The target is a STAS/SEC14 domain-containing protein from Alteromonas.

Target sequence: MTDRLHRNFARSSFTIETIDNVIFSEFTGQWAKPITTHYVKAIKDKVYGFEGMPWFHLVLLDKWEMSSKESAEAFSALGAWCYGHNIKATLFVHQPNPIKRYQLEQMIPNKATGYRTCFFDTQAEACDFLATLDTSPPNLWNRRVMGQR

Starting minibinder: MSEDSRKRLSALRDLFLWLIEFRKMLPDPKAVREHSEQIKKKLGGSDEYVDELIEILREYVRTGDIKEAERRLNELKEKIRREIEEEERRSQ

This is the structural model for those sequences.
């Protein structure tokens, strides 16, 4: 049913879970280029599996301790790549933290139309908005998120 | 999907996000007043949901009643969600 991937590095980790057309990610720790390179590859592999269908990226960042300059540059390049592969929104989730907000805003390439970068305090808020963006696939992600409480 | 429906959906989704942001802003009444006046200046009278948001925030600034403002913002958010769902159905 779901496709879950976890990678652990010395001081950082990520988890990726794909449900329908939504990629749910959780970042932990301080990110450098090596973990980011692995994350970029993992995301691209998942996105190729969507075969051009519109998709969404929801990233849980409460445990994330920011990215190095090289990691942030790789995320910016990933963002640009995602625009060319039919991403519709990136939903960042973290408790209020101006430093995280600032770094995320610096990393995300601006797009004029058809794409949104959004910030939420909680996963519940993010999923609430995501439901307004719903597209073709059955809404199984909402059921799974509610059941994880 | 028509261009009119696309524009309507975009506006409703922007408003949904504004409701989330204003809910978070409620502990800072000065920020609420400043941002709500910007919205009123640009969009006042143009949309019933935008006008309802403006009224909720004006009452909050007047009364300081955070719980009532939260309740009303949540109710408006649900109205907008239903409107988005209806607009998508109509467009497909």
């Amino acid at each position: 049913m779901t496709d879950r991937l976890h990678r652990n590095f010395a001081r950082s980790s990520f988890t990726i879970e794909t449900i329908d057309n939504v990629i749910f990610s959780e970042f932990t720790g301080q990110w450098a280029k090596p973990i980011t390179t692995h994350y970029v590859k993992a995301i691209k592999d998942k996105v190729y599996g969507f075969e051009g269908m519109p998709w969404f990226h929801l990233v849980l960042l409460d445990k994330w301790e920011m990215s190095s300059k090289e990691s942030a540059e790789a995320f910016s390049a990933l963002g640009a790549w995602c625009y060319g592969h039919n991403i519709k929104a990136t939903l960042f989730v973290h408790q209020p933290n101006p430093i995280k907000r600032y770094q995320l805003e610096q990393m995300i390439p601006n797009k004029a139309t058809g794409y949104r970068t959004c910030f939420f305090d909680t996963q519940a808020e993010a999923c609430d908005f995501l439901a307004t963006l719903d597209t073709s696939p059955p809404n199984l992600w909402n059921r799974r998120v509610m059941g994880q409480r | 999907m028509s261009e009119d429906s696309r524009k309507r959906l975009s506006a409703l989704r922007d408003l949904f996000l504004w409701l989330i942001e204003f809910r978070k802003m409620l502990p800072d009444p000065k920020a609420v007043r400043e941002h709500s006046e910007q919205i009123k200046k640009k969009l006042g009278g143009s949309d019933e949901y935008v006008d309802e948001l403006i009224e909720i925030l004006r009452e909050y600034v007047r009364t300081g009643d955070i719980k009532e403002a939260e309740r009303r913002l949540n109710e408006l958010k649900e109205k907008i969600r239903r409107e988005i769902e209806e607009e998508e159905r109509r467009s497909q």

Every structure and every effect on binding described here comes from computation, not experiment.

## Round 1: L17E/R81K/S91R

Against the reference, for now the starting design, the L17E/R81K/S91R variant loses heavily on predicted affinity. In the binder, L17 on helix 1 rests against target F120 and F129, while on helix 4, R81 pairs with target D128 and S91 has no stable partner. The variant cannot be placed reliably. Burying a charge against aromatic rings is a plausible cause, though L17E is not tested alone.

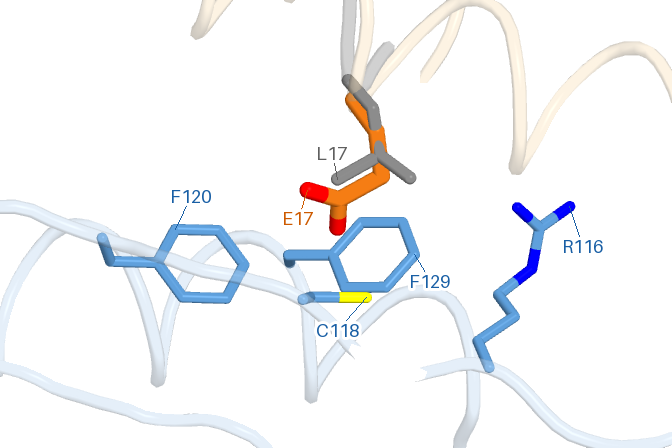
L17E overlaid on the reference pose, with the old side chain gray, the new one orange, and target R116, C118, F120 and F129 blue. The close-ups each come from a single predicted structure, whose polar contacts are dashed; the text goes by what most predictions agree on, which may be fewer bonds.

## Round 2: L17E/K77Q/E88Q

With L17E/K77Q/E88Q, predicted binding goes down sharply. Binder K77 can no longer form its salt bridge to target D128, E88 has little contact to lose, and no convincing pose emerges. The recurrence of L17E adds to the suspicion that this position needs a hydrophobic side chain.

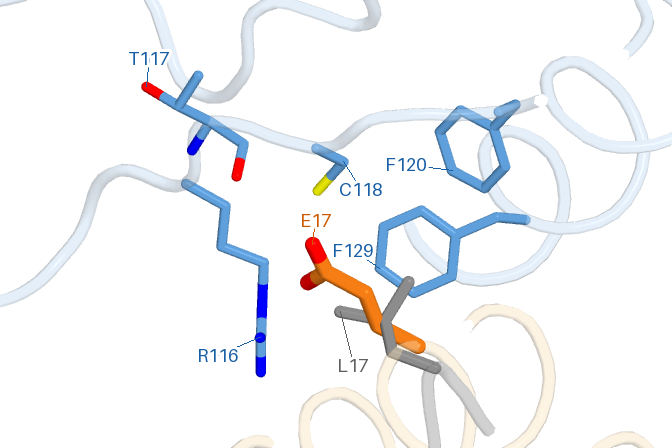
L17E overlaid on the reference pose, near target C118, F120 and F129.

## Round 3: E83R/S91R

With E83R/S91R in place, the binder is predicted to fall far short of the reference. Neither helix 4 position touches the target consistently beforehand, and the variant's placement is uncertain, so contacts offer no explanation. S91R may therefore have contributed in round 1 too.

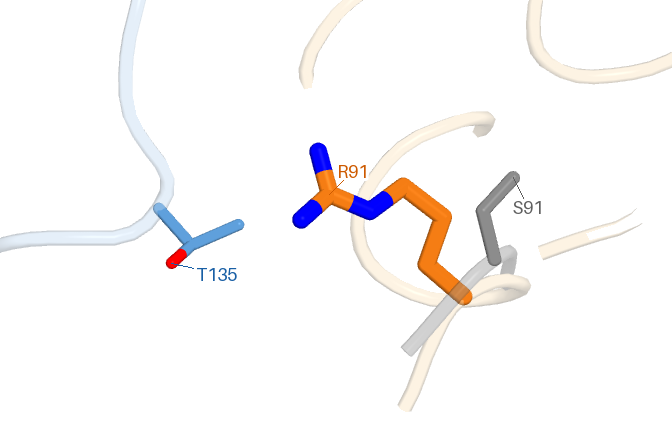
S91R beside target T135.

## Round 4: R6E/S10N/E88R

The model reports improved binding for R6E/S10N/E88R, which becomes the reference. Where binder E88 only grazes the target, R88 forms a salt bridge with target D134 and hydrogen bonds to the backbone of A131 and L133. Binder R13 also gains a bridge to D134. On helix 1, position 6 stays out of contact and N10 keeps the backbone hydrogen bond to target R116. Reversing the charge near an acidic loop is the likeliest benefit, but the three substitutions are not separated.

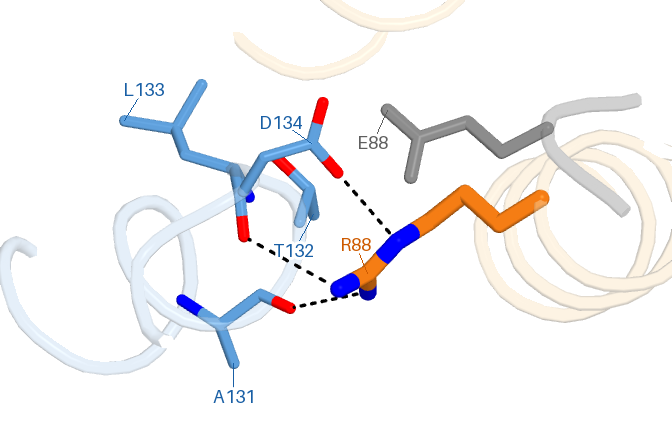
E88R with target A131, T132, L133 and D134.

## Round 5: N10D/R13N

N10D/R13N on helix 1 disfavors binding in the model. Binder D10 adds a salt bridge to target R116, but the short, neutral N13 gives up the one to D134, while still touching T132 and L133. The new charge pair apparently cannot make up for the lost arginine.

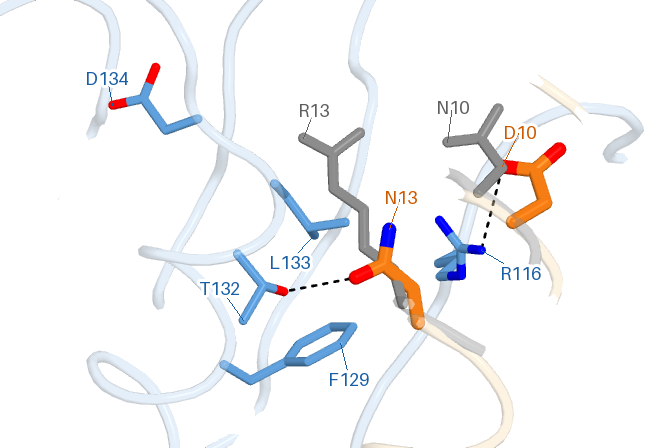
N10D/R13N with target R116, T132, L133 and D134.

## Round 6: R81G

Our model estimates that R81G leaves binding about the same, so the reference keeps R81. Glycine removes this helix 4 residue's salt bridge to target D128, suggesting that the pair contributes little.

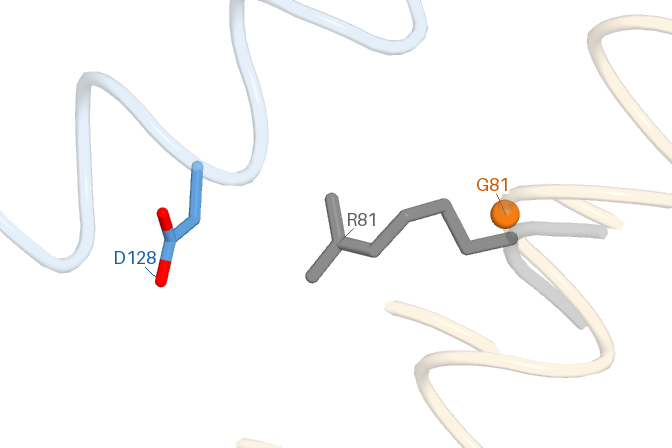
R81G beside target D128.

## Round 7: E85A

The E85A variant beats the reference on predicted affinity and takes its place. Neither side chain at this helix 4 position makes lasting target contact. Elsewhere, binder K24 trades a hydrogen bond to the target's F119 backbone for a salt bridge with E125, and binder I20 loses contact with target F120. The benefit may be indirect, perhaps from alanine's preference for helices.

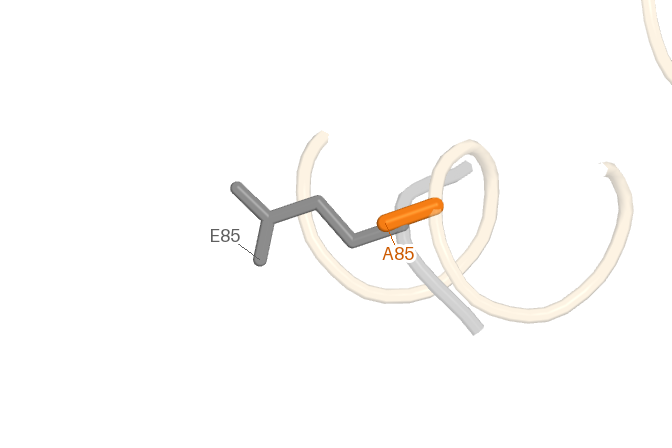
E85A, with no target residue close enough to draw.

## Round 8: L17F

Predicted binding drops steeply with L17F. The binder's leucine touches target C118, F120 and F129, whereas phenylalanine misses F120. Binder N10 also loses its hydrogen bond to target R116, and binder R13 its packing against F129. Being hydrophobic seems insufficient here: the larger ring probably changes how helix 1 sits.

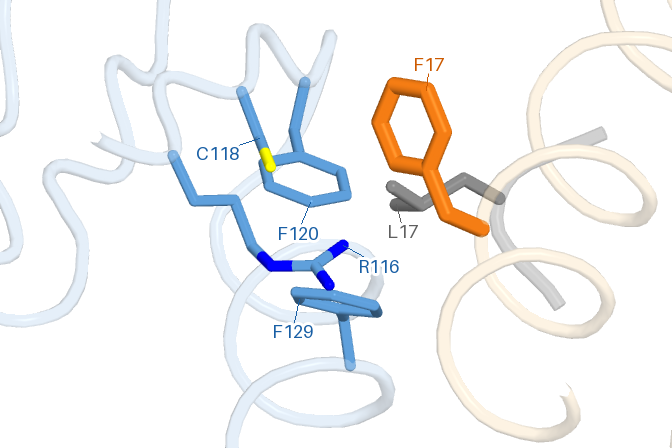
L17F among target R116, C118, F120 and F129.

## Round 9: K24R/K77Y/R88H

Carrying K24R/K77Y/R88H, the binder is expected to underperform the reference badly. All three original residues pair with target acids: K24 with D121 and E125, K77 with D128, and R88 with D134. Tyrosine and mostly neutral histidine remove positive charge, but without a dependable pose the blame cannot be divided.

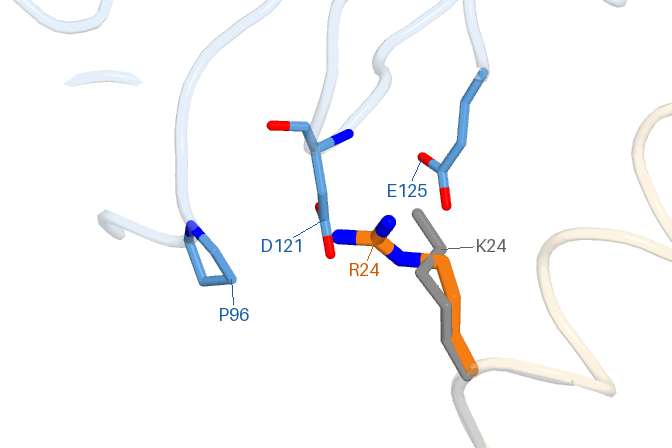
K24R overlaid on the reference pose, near target P96, D121 and E125.

## Round 10: N10S/F16Y

For N10S/F16Y, the model returns improved binding, and both substitutions enter the reference. The restored binder S10 adds a hydrogen bond to target R116 alongside the backbone one. Y16 keeps phenylalanine's contact with target F129 but leaves D128 and T132. Further along helix 1, I20 now meets target F120 and E125, and E21 pairs with target R101, although the binder's K24 and K77 lose their bridges to E125 and D128. The helix may be better seated, through either substitution or both.

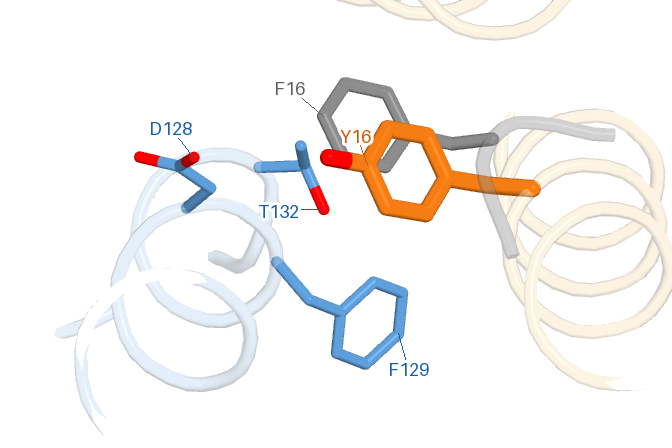
F16Y with target D128, F129 and T132.

## Round 11: R88N

R88N on helix 4 is predicted to disfavor binding. Asparagine merely brushes target T132, losing the salt bridge to D134 and the hydrogen bonds to the A131 and L133 backbone. Binder R13 lets go of D134 as well. This single change supports the idea that arginine's reach and charge help in round 4.

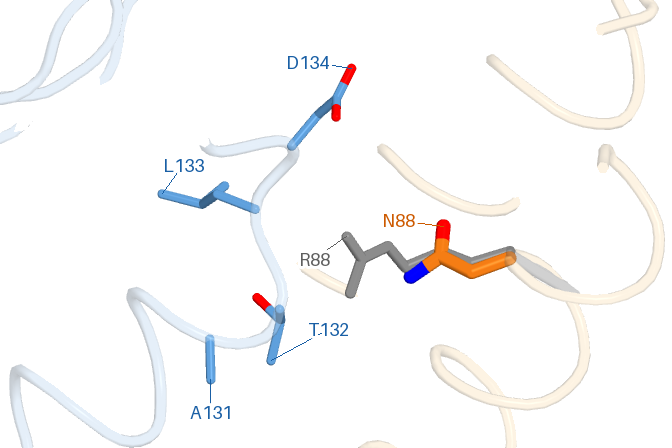
R88N with target A131, T132, L133 and D134.

## Round 12: R13W

Our model estimates that R13W greatly diminishes binding. Binder R13 lies along target R116, F129 and L133, hydrogen bonds to the T132 backbone and pairs with D134. A rigid, uncharged tryptophan probably cannot combine these jobs, and the variant finds no clear binding position.

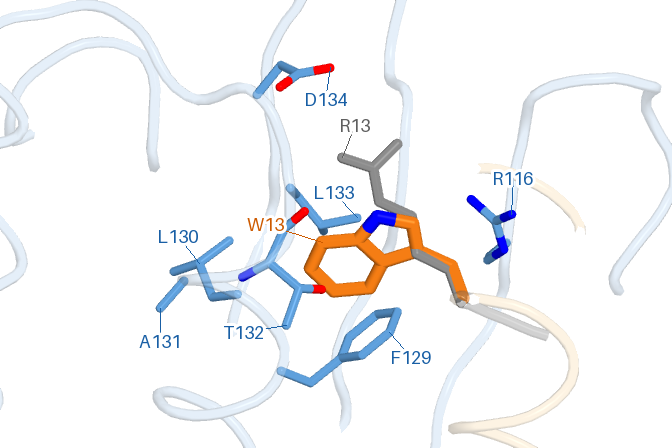
R13W overlaid on the reference pose, near target R116, F129, T132, L133 and D134.

## Round 13: I20N

The I20N variant loses to the reference on predicted affinity by a wide margin. Binder I20 nestles against target F120 and E125, while asparagine scarcely reaches F120, and binder K24 stops packing against that ring. A small polar group seems a poor cover for this aromatic surface.

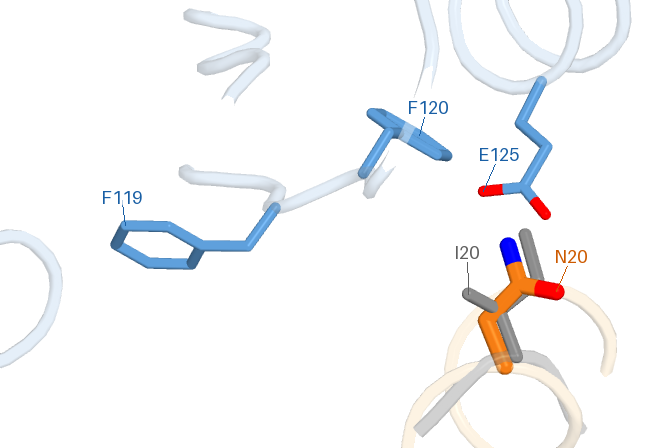
I20N with target F119, F120 and E125.

## Round 14: E21D/R88D

With E21D/R88D, computed binding goes down a long way. Binder D21 retains its charge but, one carbon shorter, no longer pairs with target R101. Binder D88 puts an acid near target D134, which loses its bridges to both binder arginines, R13 and R88. Lost reach and charge repulsion may both contribute.

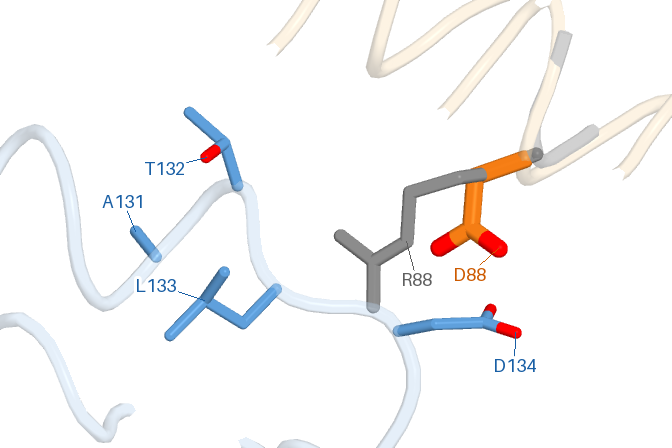
R88D with target A131, T132, L133 and D134.

## Round 15: S10W/E21W

With S10W/E21W in place, the modelled binder trails far behind the reference. Its W10 leans on target R116 and L133 but lacks serine's hydrogen bonds, and its W21 finds nothing to replace the bridge to target R101. Added bulk does not appear to compensate for specific polar contacts.

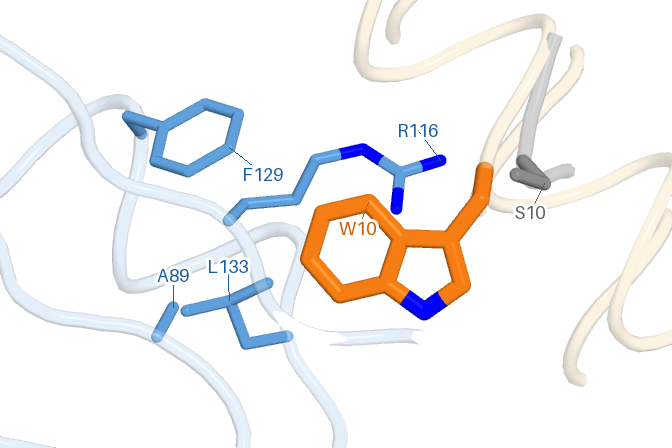
S10W with target A89, R116, F129 and L133.

## Round 16: I20Q

I20Q on helix 1 strongly disfavors predicted binding. Glutamine still contacts target F120 but not E125. Binder R23 loses a salt bridge to target D121, and binder K24 its packing against F120. Together with I20N, this suggests a need for isoleucine's nonpolar, branched shape.

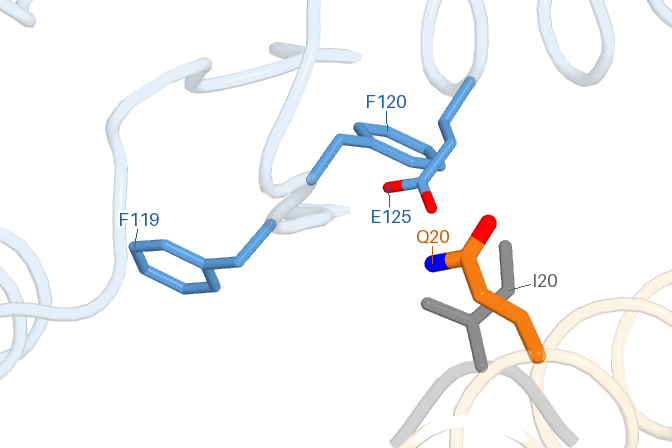
I20Q with target F119, F120 and E125.

## Round 17: R13L/Y16E/I20L

The model shows severely impaired binding for R13L/Y16E/I20L. The binder loses R13's polar tip, acquires an acid where Y16 meets target F129, and changes shape opposite target F120. No trustworthy pose results, so whether the conservative I20L would be tolerated alone remains open.

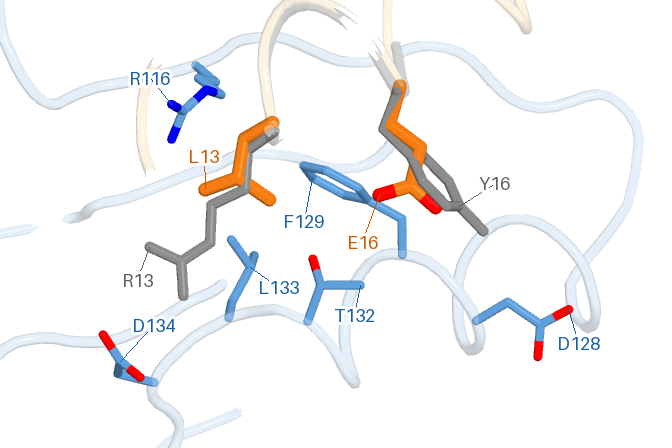
R13L/Y16E overlaid on the reference pose, near target D128, F129, T132 and D134.

## Round 18: K24E

By our model's estimate, K24E weakens binding drastically. Binder K24 pairs with target D121, hydrogen bonds to the F119 backbone and lies against F120, despite the nearby positive charge of target R101. Glutamate might suit R101, but it would face D121 and cannot donate that hydrogen bond. This remains an inference, as the variant's pose is unresolved.

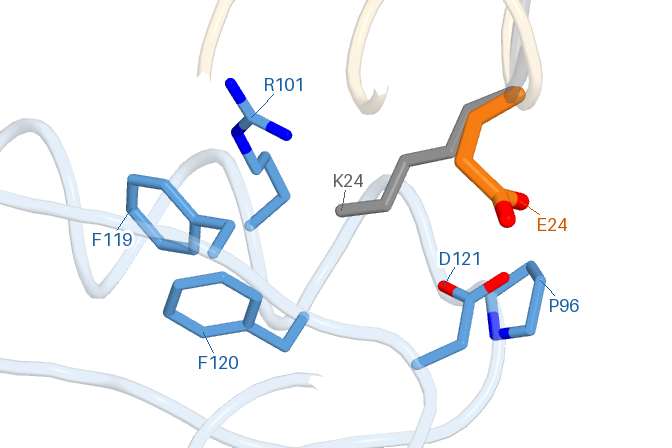
K24E overlaid on the reference pose, near target R101, F119, F120 and D121.

## What this target wants

The best design is the reference from round 10. It differs from the start by R6E/F16Y/E85A/E88R and is predicted to bind far better, with a confidently modelled interface.

Final sequence: MSEDSEKRLSALRDLYLWLIEFRKMLPDPKAVREHSEQIKKKLGGSDEYVDELIEILREYVRTGDIKEAERRLNELKEKIRREIAEERRRSQ

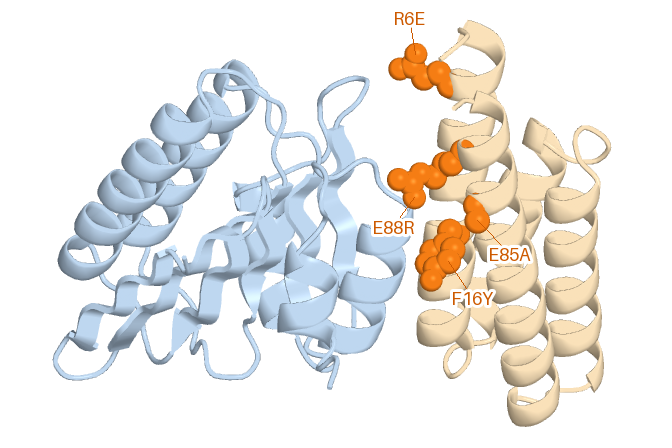
The final complex, with the target pale blue, the binder pale orange and side chains that differ from the start as orange spheres.

The predictions favor a binder helix that covers target C118, F120 and F129 with well-fitted hydrophobic side chains: leucine at 17, isoleucine at 20 and an aromatic ring at 16.

Around that core, they favor polar partners of suitable charge and length. Binder S10 and D14 engage target R116, binder E21 reaches target R101, and binder R23 and K24 meet the acidic patch of D121 and E125. Arginines at binder positions 13 and 88 hold target D134 and the neighboring backbone. Alanine at 85 is favored without direct contact, while the salt bridges to target D128 look less important.

The predictions argue against polar residues in the hydrophobic core, bulky rings at binder positions 13 or 17, an acid at 24, and trading the arginines at 13 or 88 for shorter side chains.